# Designing a minibinder against a DUF1896 domain-containing protein

The target is a DUF1896 domain-containing protein.

Target sequence: MDFIQERAMLAAEVFEHSRREGCSVFGSQELAMQELTRGLHLSPYSMLHTVVEQEFEREIPVPRREAFTARLLPFLDSVFSIYDIGDENFESGEDYEKLYAELTGAVALYIRAYGSI

Starting binder sequence: MSEKEEKEIKAKELAEFIEYAEEFAEGLEAFAKVVEDQPELYKAAKELHEIMKKDIEEDKKELEELKQ

Modelled complex:
Amino acid sequence: MDFIQERAMLAAEVFEHSRREGCSVFGSQELAMQELTRGLHLSPYSMLHTVVEQEFEREIPVPRREAFTARLLPFLDSVFSIYDIGDENFESGEDYEKLYAELTGAVALYIRAYGSI
Amino acid sequence: MSEKEEKEIKAKELAEFIEYAEEFAEGLEAFAKVVEDQPELYKAAKELHEIMKKDIEEDKKELEELKQ
């Protein structure tokens, strides 16, 4: 049984368990998708969006986060190029926290220079 | 509670679960198309989609037994 097949089986178990415990349809799907994509869905866009969502929730309202992330992403190629973000173990490794901090600083500087939109 | 009433309750709950599972399977199919250029995500979505389809078919057979 390969790693991807095991992951899919775990996600199915998460969906069934969450549904049985009374989670909403949306909540059960979200938890299952989180398990399914853990470590596999990390991309420059998704990681930057996570930083914006978690560290700048007051500066960038929900409706504007996708546009802001897409606008900023091209300016951060050099930051992302240092890391092997596509590695399946990247999210659990030490470099994740370093990149997260570097992205947080870059967003803060961008907002100071150009504003939140 | 009568046996008939128990079957009706179980059938209603199972039908609702099937509806939820079908919504998730449709979402997985759409997600797979979005990530088709990412081999690991694509494979994961397709594997889960197949598991869900199998589980849904089994649940539909159980639902038919409860409705007899």

All structures and outcomes described here are model predictions, not laboratory measurements.

## Step 1: Positions 17 and 43

With leucine in place of Phe17 on the binder's first helix and phenylalanine in place of Lys43 on its second, the design ranks worse than the start. The model cannot place either version reliably on the target, so there are no contacts to explain the difference.

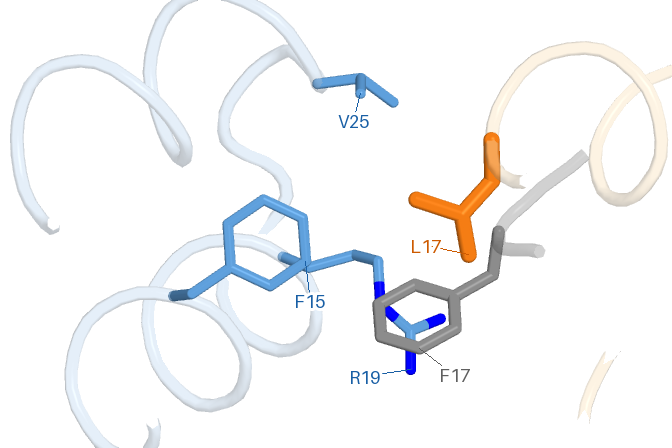
Leucine in place of binder Phe17 near target Phe15, Arg19 and Val25, with the old side chain gray, the new one orange and target residues blue. Here and below, any dashes link polar atoms that lie close in one sampled model; a bond that most other predictions lack is treated as absent in the text.

## Step 2: Positions 21 and 44

Serine in place of Ala21 and proline in place of Ala44 make the binder less likely to bind, by the model. Its placement remains uncertain, though a proline could well disrupt the second helix. The starting sequence stays the working design.

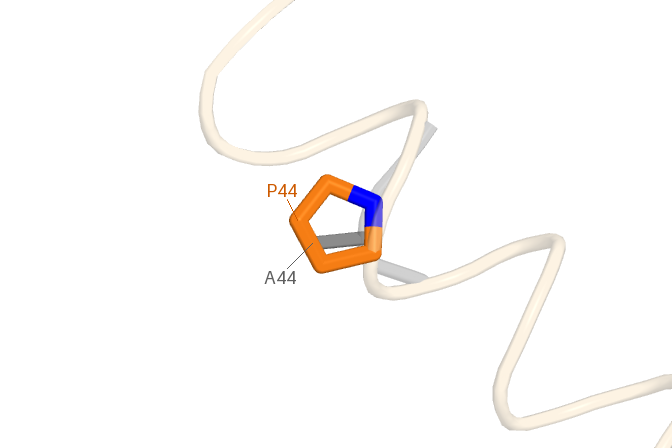
Proline in place of binder Ala44, with no target residue near enough to draw.

## Step 3: Positions 17, 20 and 55

Leucine in place of Phe17, alanine in place of Tyr20 and arginine in place of Asp55 send computed binding sharply up. The binder now has a well-defined position. On its first helix, Leu17 lies against target Arg19 and Arg20, and Ala20 against target Arg19 and Val25. On its second, Arg55 forms salt bridges with target Glu13 and Glu16.

Removing two aromatic rings may let the first helix come closer, while the charge reversal suits an acidic patch that would repel aspartate. No replacement can be credited alone, and all three enter the working design.

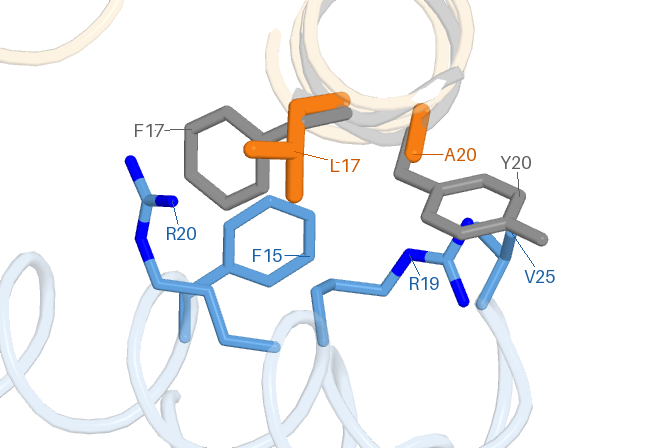
Alanine in place of binder Tyr20 and leucine in place of Phe17, beside target Phe15, Arg19, Arg20 and Val25.

## Step 4: Positions 16 and 44

The modelled interaction gets weaker with valine in place of binder Glu16 and serine in place of Ala44. Valine only grazes target Arg19, as the glutamate did, and serine keeps alanine's contact with target Leu36. Elsewhere, binder Glu47 comes against target Ala8, but binder Lys43 loses its salt bridge to target Asp2. That loss may matter, as may a hydroxyl facing leucine and the lower helix propensity of both new residues.

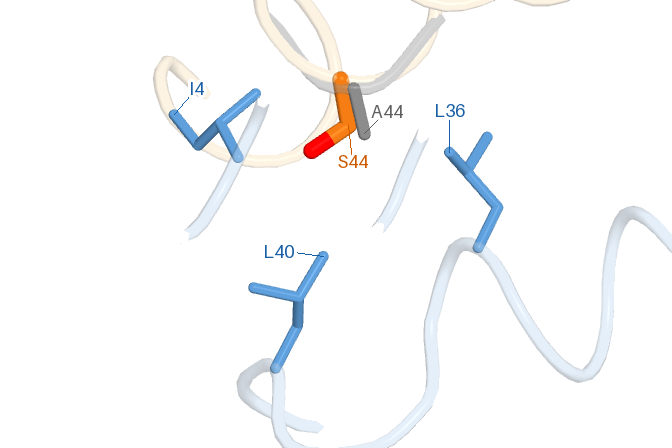
Serine in place of binder Ala44, near target Ile4, Leu36 and Leu40.

## Step 5: Positions 21 and 28

Given glycine in place of Ala21 and phenylalanine in place of Leu28, the design ranks far worse. In the working design, these first-helix residues meet the target at Phe15, which Ala21 brushes, and Met33, on which Leu28 rests. The variant has no dependable placement. Glycine may loosen the helix, or the ring may be too large for leucine's space.

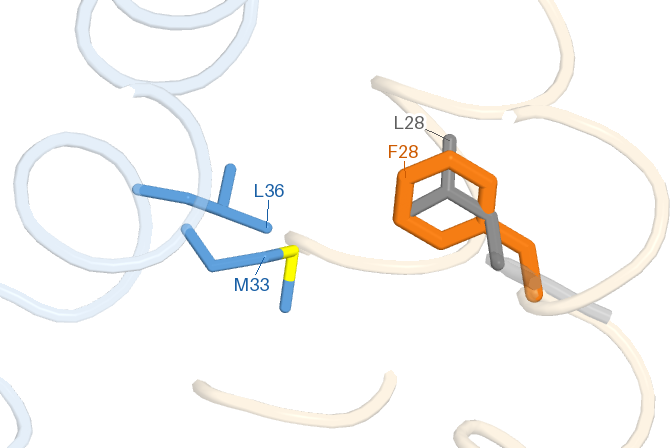
Phenylalanine in place of binder Leu28, overlaid on the working design's position beside target Met33 and Leu36.

## Step 6: Positions 24 and 40

Tyrosine in place of Phe24 and aspartate in place of Glu40 bring computed binding down. Tyrosine occupies the same site as phenylalanine, among target Phe15, Gln29, Ala32 and Met33, but binder Leu28 loses touch with Met33. At the start of the second helix, the acidic side chain trades target Leu40 for Ile4. The added hydroxyl may be unwelcome in a largely nonpolar site, though its effect is not isolated.

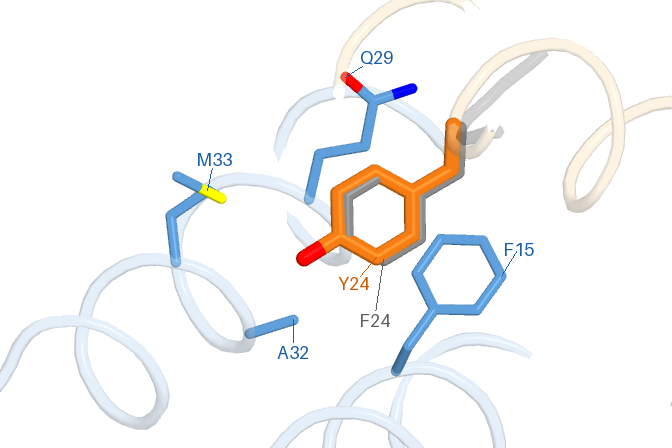
Tyrosine in place of binder Phe24, among target Phe15, Gln29, Ala32 and Met33.

## Step 7: Positions 17 and 24

The binder is predicted to bind much worse with isoleucine in place of Leu17 and serine in place of Phe24. The model no longer settles on a position for it. Serine is too small and polar to fill the space between target Phe15 and Met33, which seems the likelier cause. Isoleucine, branched close to the backbone, may also fit poorly where leucine met target Arg19 and Arg20.

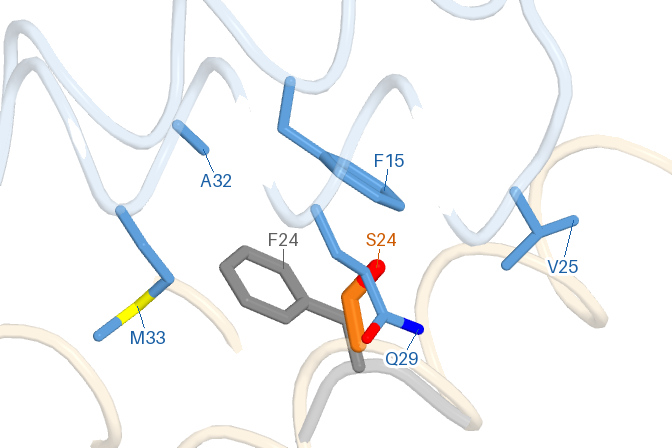
Serine in place of binder Phe24, overlaid on the working design's position near target Phe15, Val25, Gln29, Ala32 and Met33.

## Step 8: Positions 24 and 40

With tryptophan in place of both Phe24 and Glu40, the design ranks worse. Binder Trp24 keeps the phenylalanine's partners and also reaches target Ala12, while Trp40 adds target Ile4 to the existing contact with Leu40. These broader contacts do not explain the decline. One or both rings may simply be too bulky to sit comfortably.

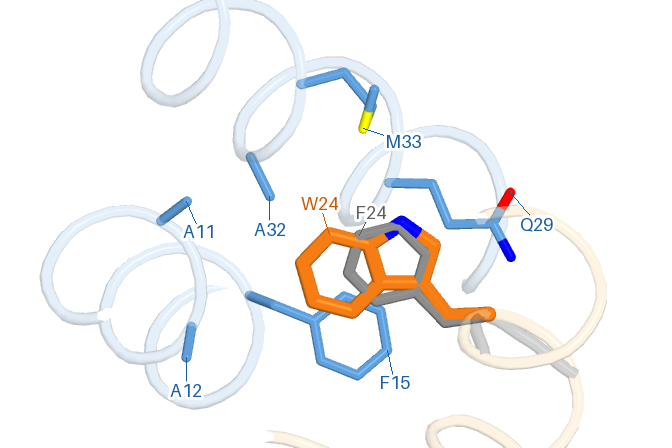
Tryptophan in place of binder Phe24, surrounded by target Ala11, Ala12, Phe15, Gln29, Ala32 and Met33.

## Step 9: Positions 38 and 44

Valine in place of Gln38 and glycine in place of Ala44 weaken the modelled interaction. Position 38, in the loop between the binder's helices, has no lasting contact with the target in either form. Ala44 sat against target Leu36, whereas glycine only skims Ile4, Ala8 and Leu36. As with serine in step 4, the result suggests that alanine's small, nonpolar, helix-favoring side chain suits this spot.

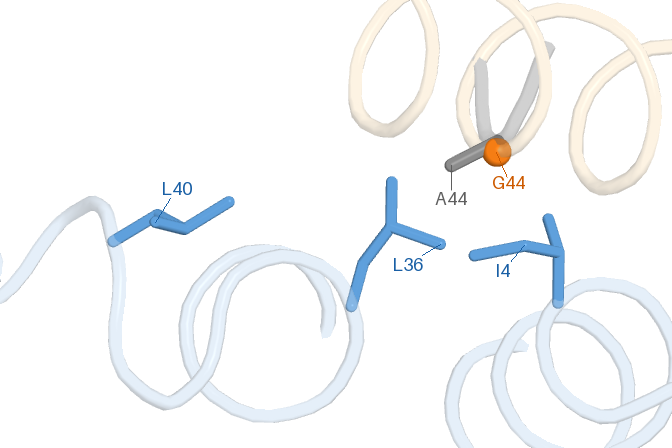
Glycine in place of binder Ala44, near target Ile4, Leu36 and Leu40.

## Step 10: Positions 20, 34 and 38

Serine in place of Ala20, isoleucine in place of Val34 and glycine in place of Gln38 leave the binder far less likely to bind, by the model. Its position becomes uncertain again. Of the original residues, only Ala20 held steadily against the target, at Arg19 and Val25. A polar group may fit badly there, but the other replacements could also disturb the end of the first helix and the loop.

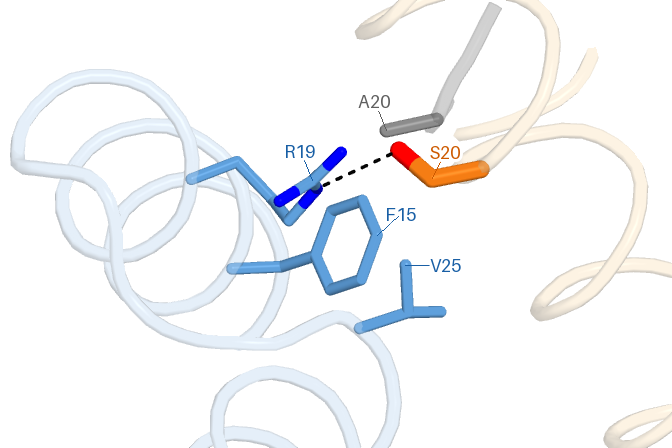
Serine in place of binder Ala20, near target Phe15, Arg19 and Val25.

## Step 11: Positions 24 and 43

Computed binding goes down with methionine in place of Phe24 and threonine in place of Lys43. Methionine still meets target Phe15, Gln29 and Met33 but misses Ala32. Threonine keeps lysine's contact with target Ile4 but cannot form its salt bridge to Asp2. Binder Arg55 also packs less closely on target Glu16. Either the less complete filling of the nonpolar site or the missing charge could be responsible.

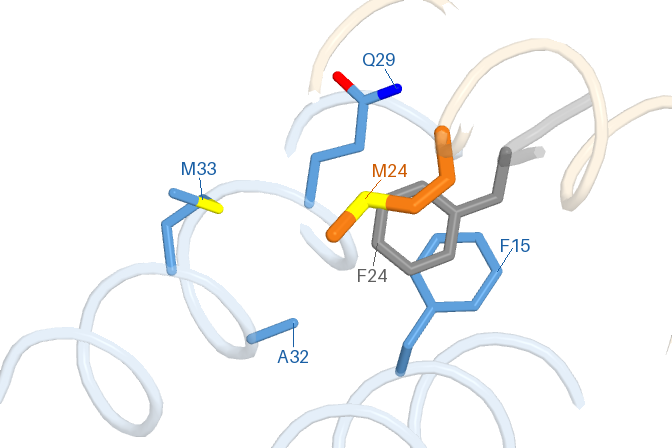
Methionine in place of binder Phe24, among target Phe15, Gln29, Ala32 and Met33.

## Step 12: Positions 43 and 47

The design ranks worse with proline in place of Lys43 and leucine in place of Glu47. Leucine settles against target Gln5 and Ala8, which glutamate only brushed. Proline, however, gives up the salt bridge to target Asp2 and hardly reaches Ile4. Those losses, perhaps with strain in the second helix, plausibly outweigh whatever leucine adds.

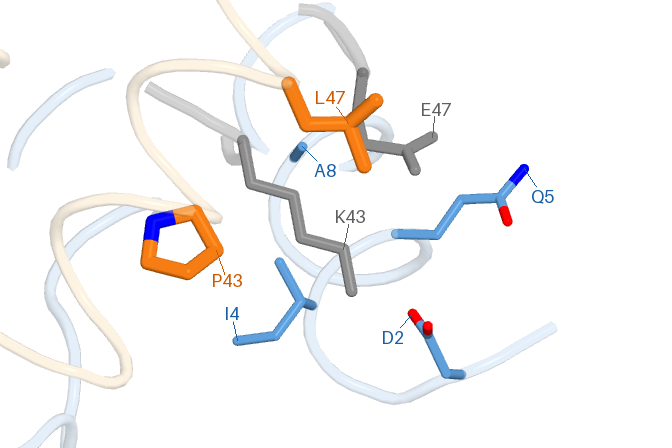
Leucine in place of binder Glu47 and proline in place of Lys43, beside target Asp2, Ile4, Gln5 and Ala8.

## Step 13: Positions 31 and 43

With tyrosine in place of Phe31 and arginine in place of Lys43, the binder is predicted to bind better. Late in the first helix, Tyr31 keeps the contact with target Met33 and gives up the one with Thr37. Arg43, like lysine, pairs with target Asp2 and lies along Ile4. Its guanidinium group may engage the aspartate more favorably, but the contacts show no clear source of the gain. Both replacements join the working design.

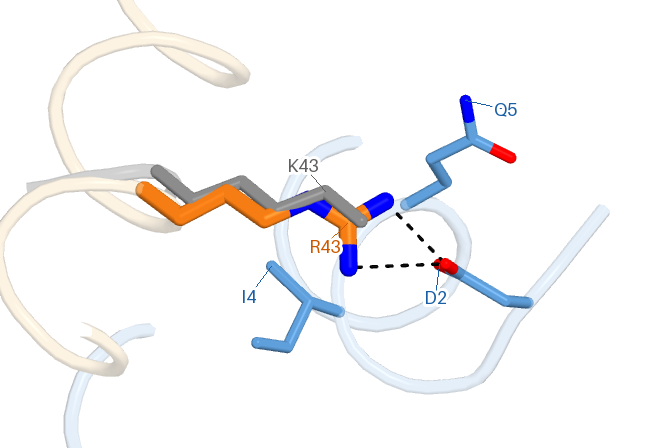
Arginine in place of binder Lys43, beside target Asp2, Ile4 and Gln5.

## Step 14: Positions 38, 40 and 42

Aspartate in place of both Gln38 and Glu40, together with asparagine in place of Tyr42, lowers computed binding. Asp38 makes a glancing contact with target His41. Position 40, which by now lies against target Ile4, stays there, and neither residue at 42 steadily touches the target. The interface offers little explanation, so the cost may lie within the binder, around its loop.

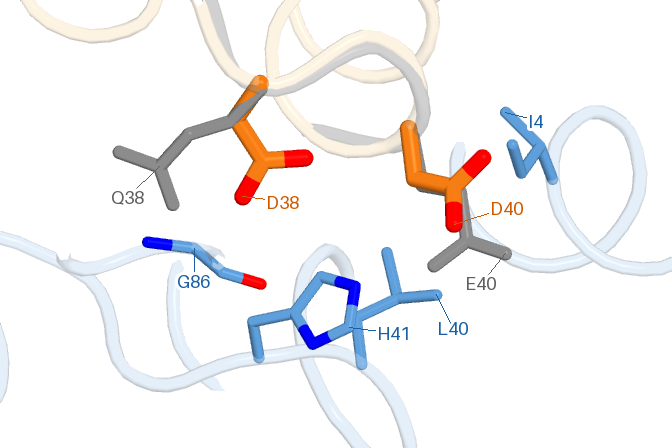
Aspartate in place of binder Glu40 and Gln38, near target Ile4, Leu40, His41 and Gly86.

## Step 15: Positions 40 and 59

The modelled interaction gets stronger with aspartate in place of Glu40 and histidine in place of Asp59. Position 40 still rests on target Ile4. Further along the second helix, Asp59 had put a negative charge close to target Glu16, whereas histidine hydrogen-bonds to that glutamate and lies against it. Binder Leu17 now reaches it too.

Exchanging repulsion for a hydrogen bond is the more plausible benefit, especially as Asp40 also appeared in the lower-ranked variants of steps 6 and 14. Neither replacement is tested alone, and both are carried forward.

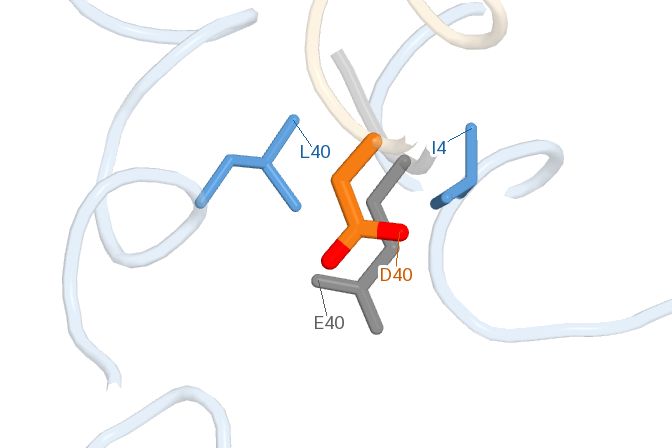
Aspartate in place of binder Glu40, near target Ile4 and Leu40.

## Step 16: Positions 38 and 48

Aspartate in place of Gln38 and alanine in place of Leu48 make binding less likely, by the model. Leu48 reached from the second helix to target Ala8, Ala11, Ala12 and Leu36, and alanine retains only Ala8 and Leu36. The loop loses its faint contact with target His41, and binder Leu28 leaves target Met33. Binder Ile51 and Arg55 gain packing on target Ala12 and Glu16 respectively, but this probably cannot make up for the space leucine vacates.

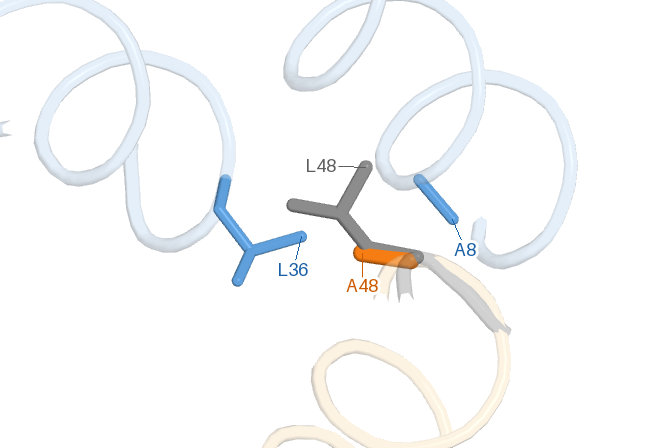
Alanine in place of binder Leu48, near target Ala8 and Leu36.

## Step 17: Positions 57 and 64

With lysine in place of Glu57 and alanine in place of Glu64, computed binding is essentially unchanged. Neither second-helix position has a steady partner on the target, before or after. Binder Arg55 loses its salt bridge to target Glu13 without an evident penalty. The working design stays as it was.

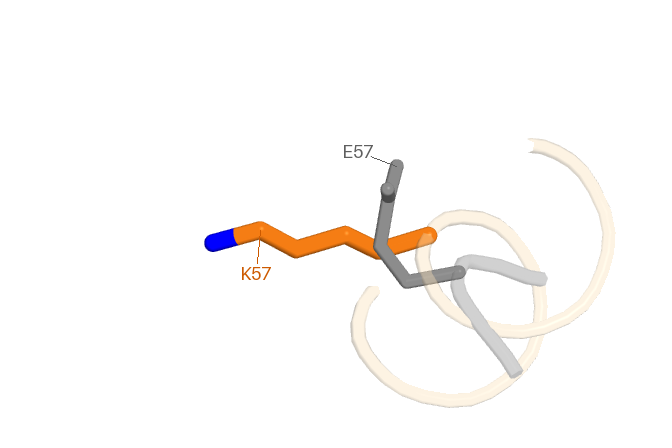
Lysine in place of binder Glu57, with no target residue near enough to draw.

## What this target wants from a binder

The best design is the one from step 15, which ranks far better than the start and has a confidently predicted interface. It carries Leu17, Ala20, Tyr31, Asp40, Arg43, Arg55 and His59.

Final binder sequence: MSEKEEKEIKAKELAELIEAAEEFAEGLEAYAKVVEDQPDLYRAAKELHEIMKKRIEEHKKELEELKQ

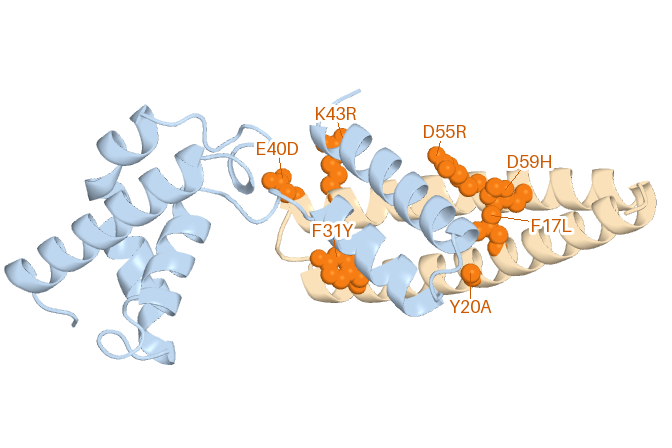
The whole final complex, with the target pale blue, the binder pale orange and side chains that differ from the start as orange spheres.

The predictions favor a nonpolar center with side chains of well-matched size, although every preference is inferred from replacements made in combination. On the binder's first helix, Phe24 fits among target Phe15, Gln29, Ala32 and Met33, and every variant that replaces it ranks lower. Leu17 and the small Ala20 lie against target Arg19, while Leu28 and Tyr31 cover Met33. On the second helix, the small Ala44 and larger Leu48 meet target Leu36, with Leu48 extending to the alanines at 8, 11 and 12. Three residues that are never varied complete this face: Leu41 by target Thr37, Leu40 and His41, Ile51 by Ala8 and Met9, and Met52 by Ala12 and Phe15.

Around that center, the model favors partners for the target's acidic residues: a long, positive side chain at binder position 43 for Asp2, arginine at 55 for Glu13 and Glu16, and histidine at 59 to hydrogen-bond with Glu16. It disfavors designs that put acids opposite those glutamates, add polar groups or excess bulk to the central contacts, shrink Phe24 or Leu48, or introduce glycine or proline into the helices.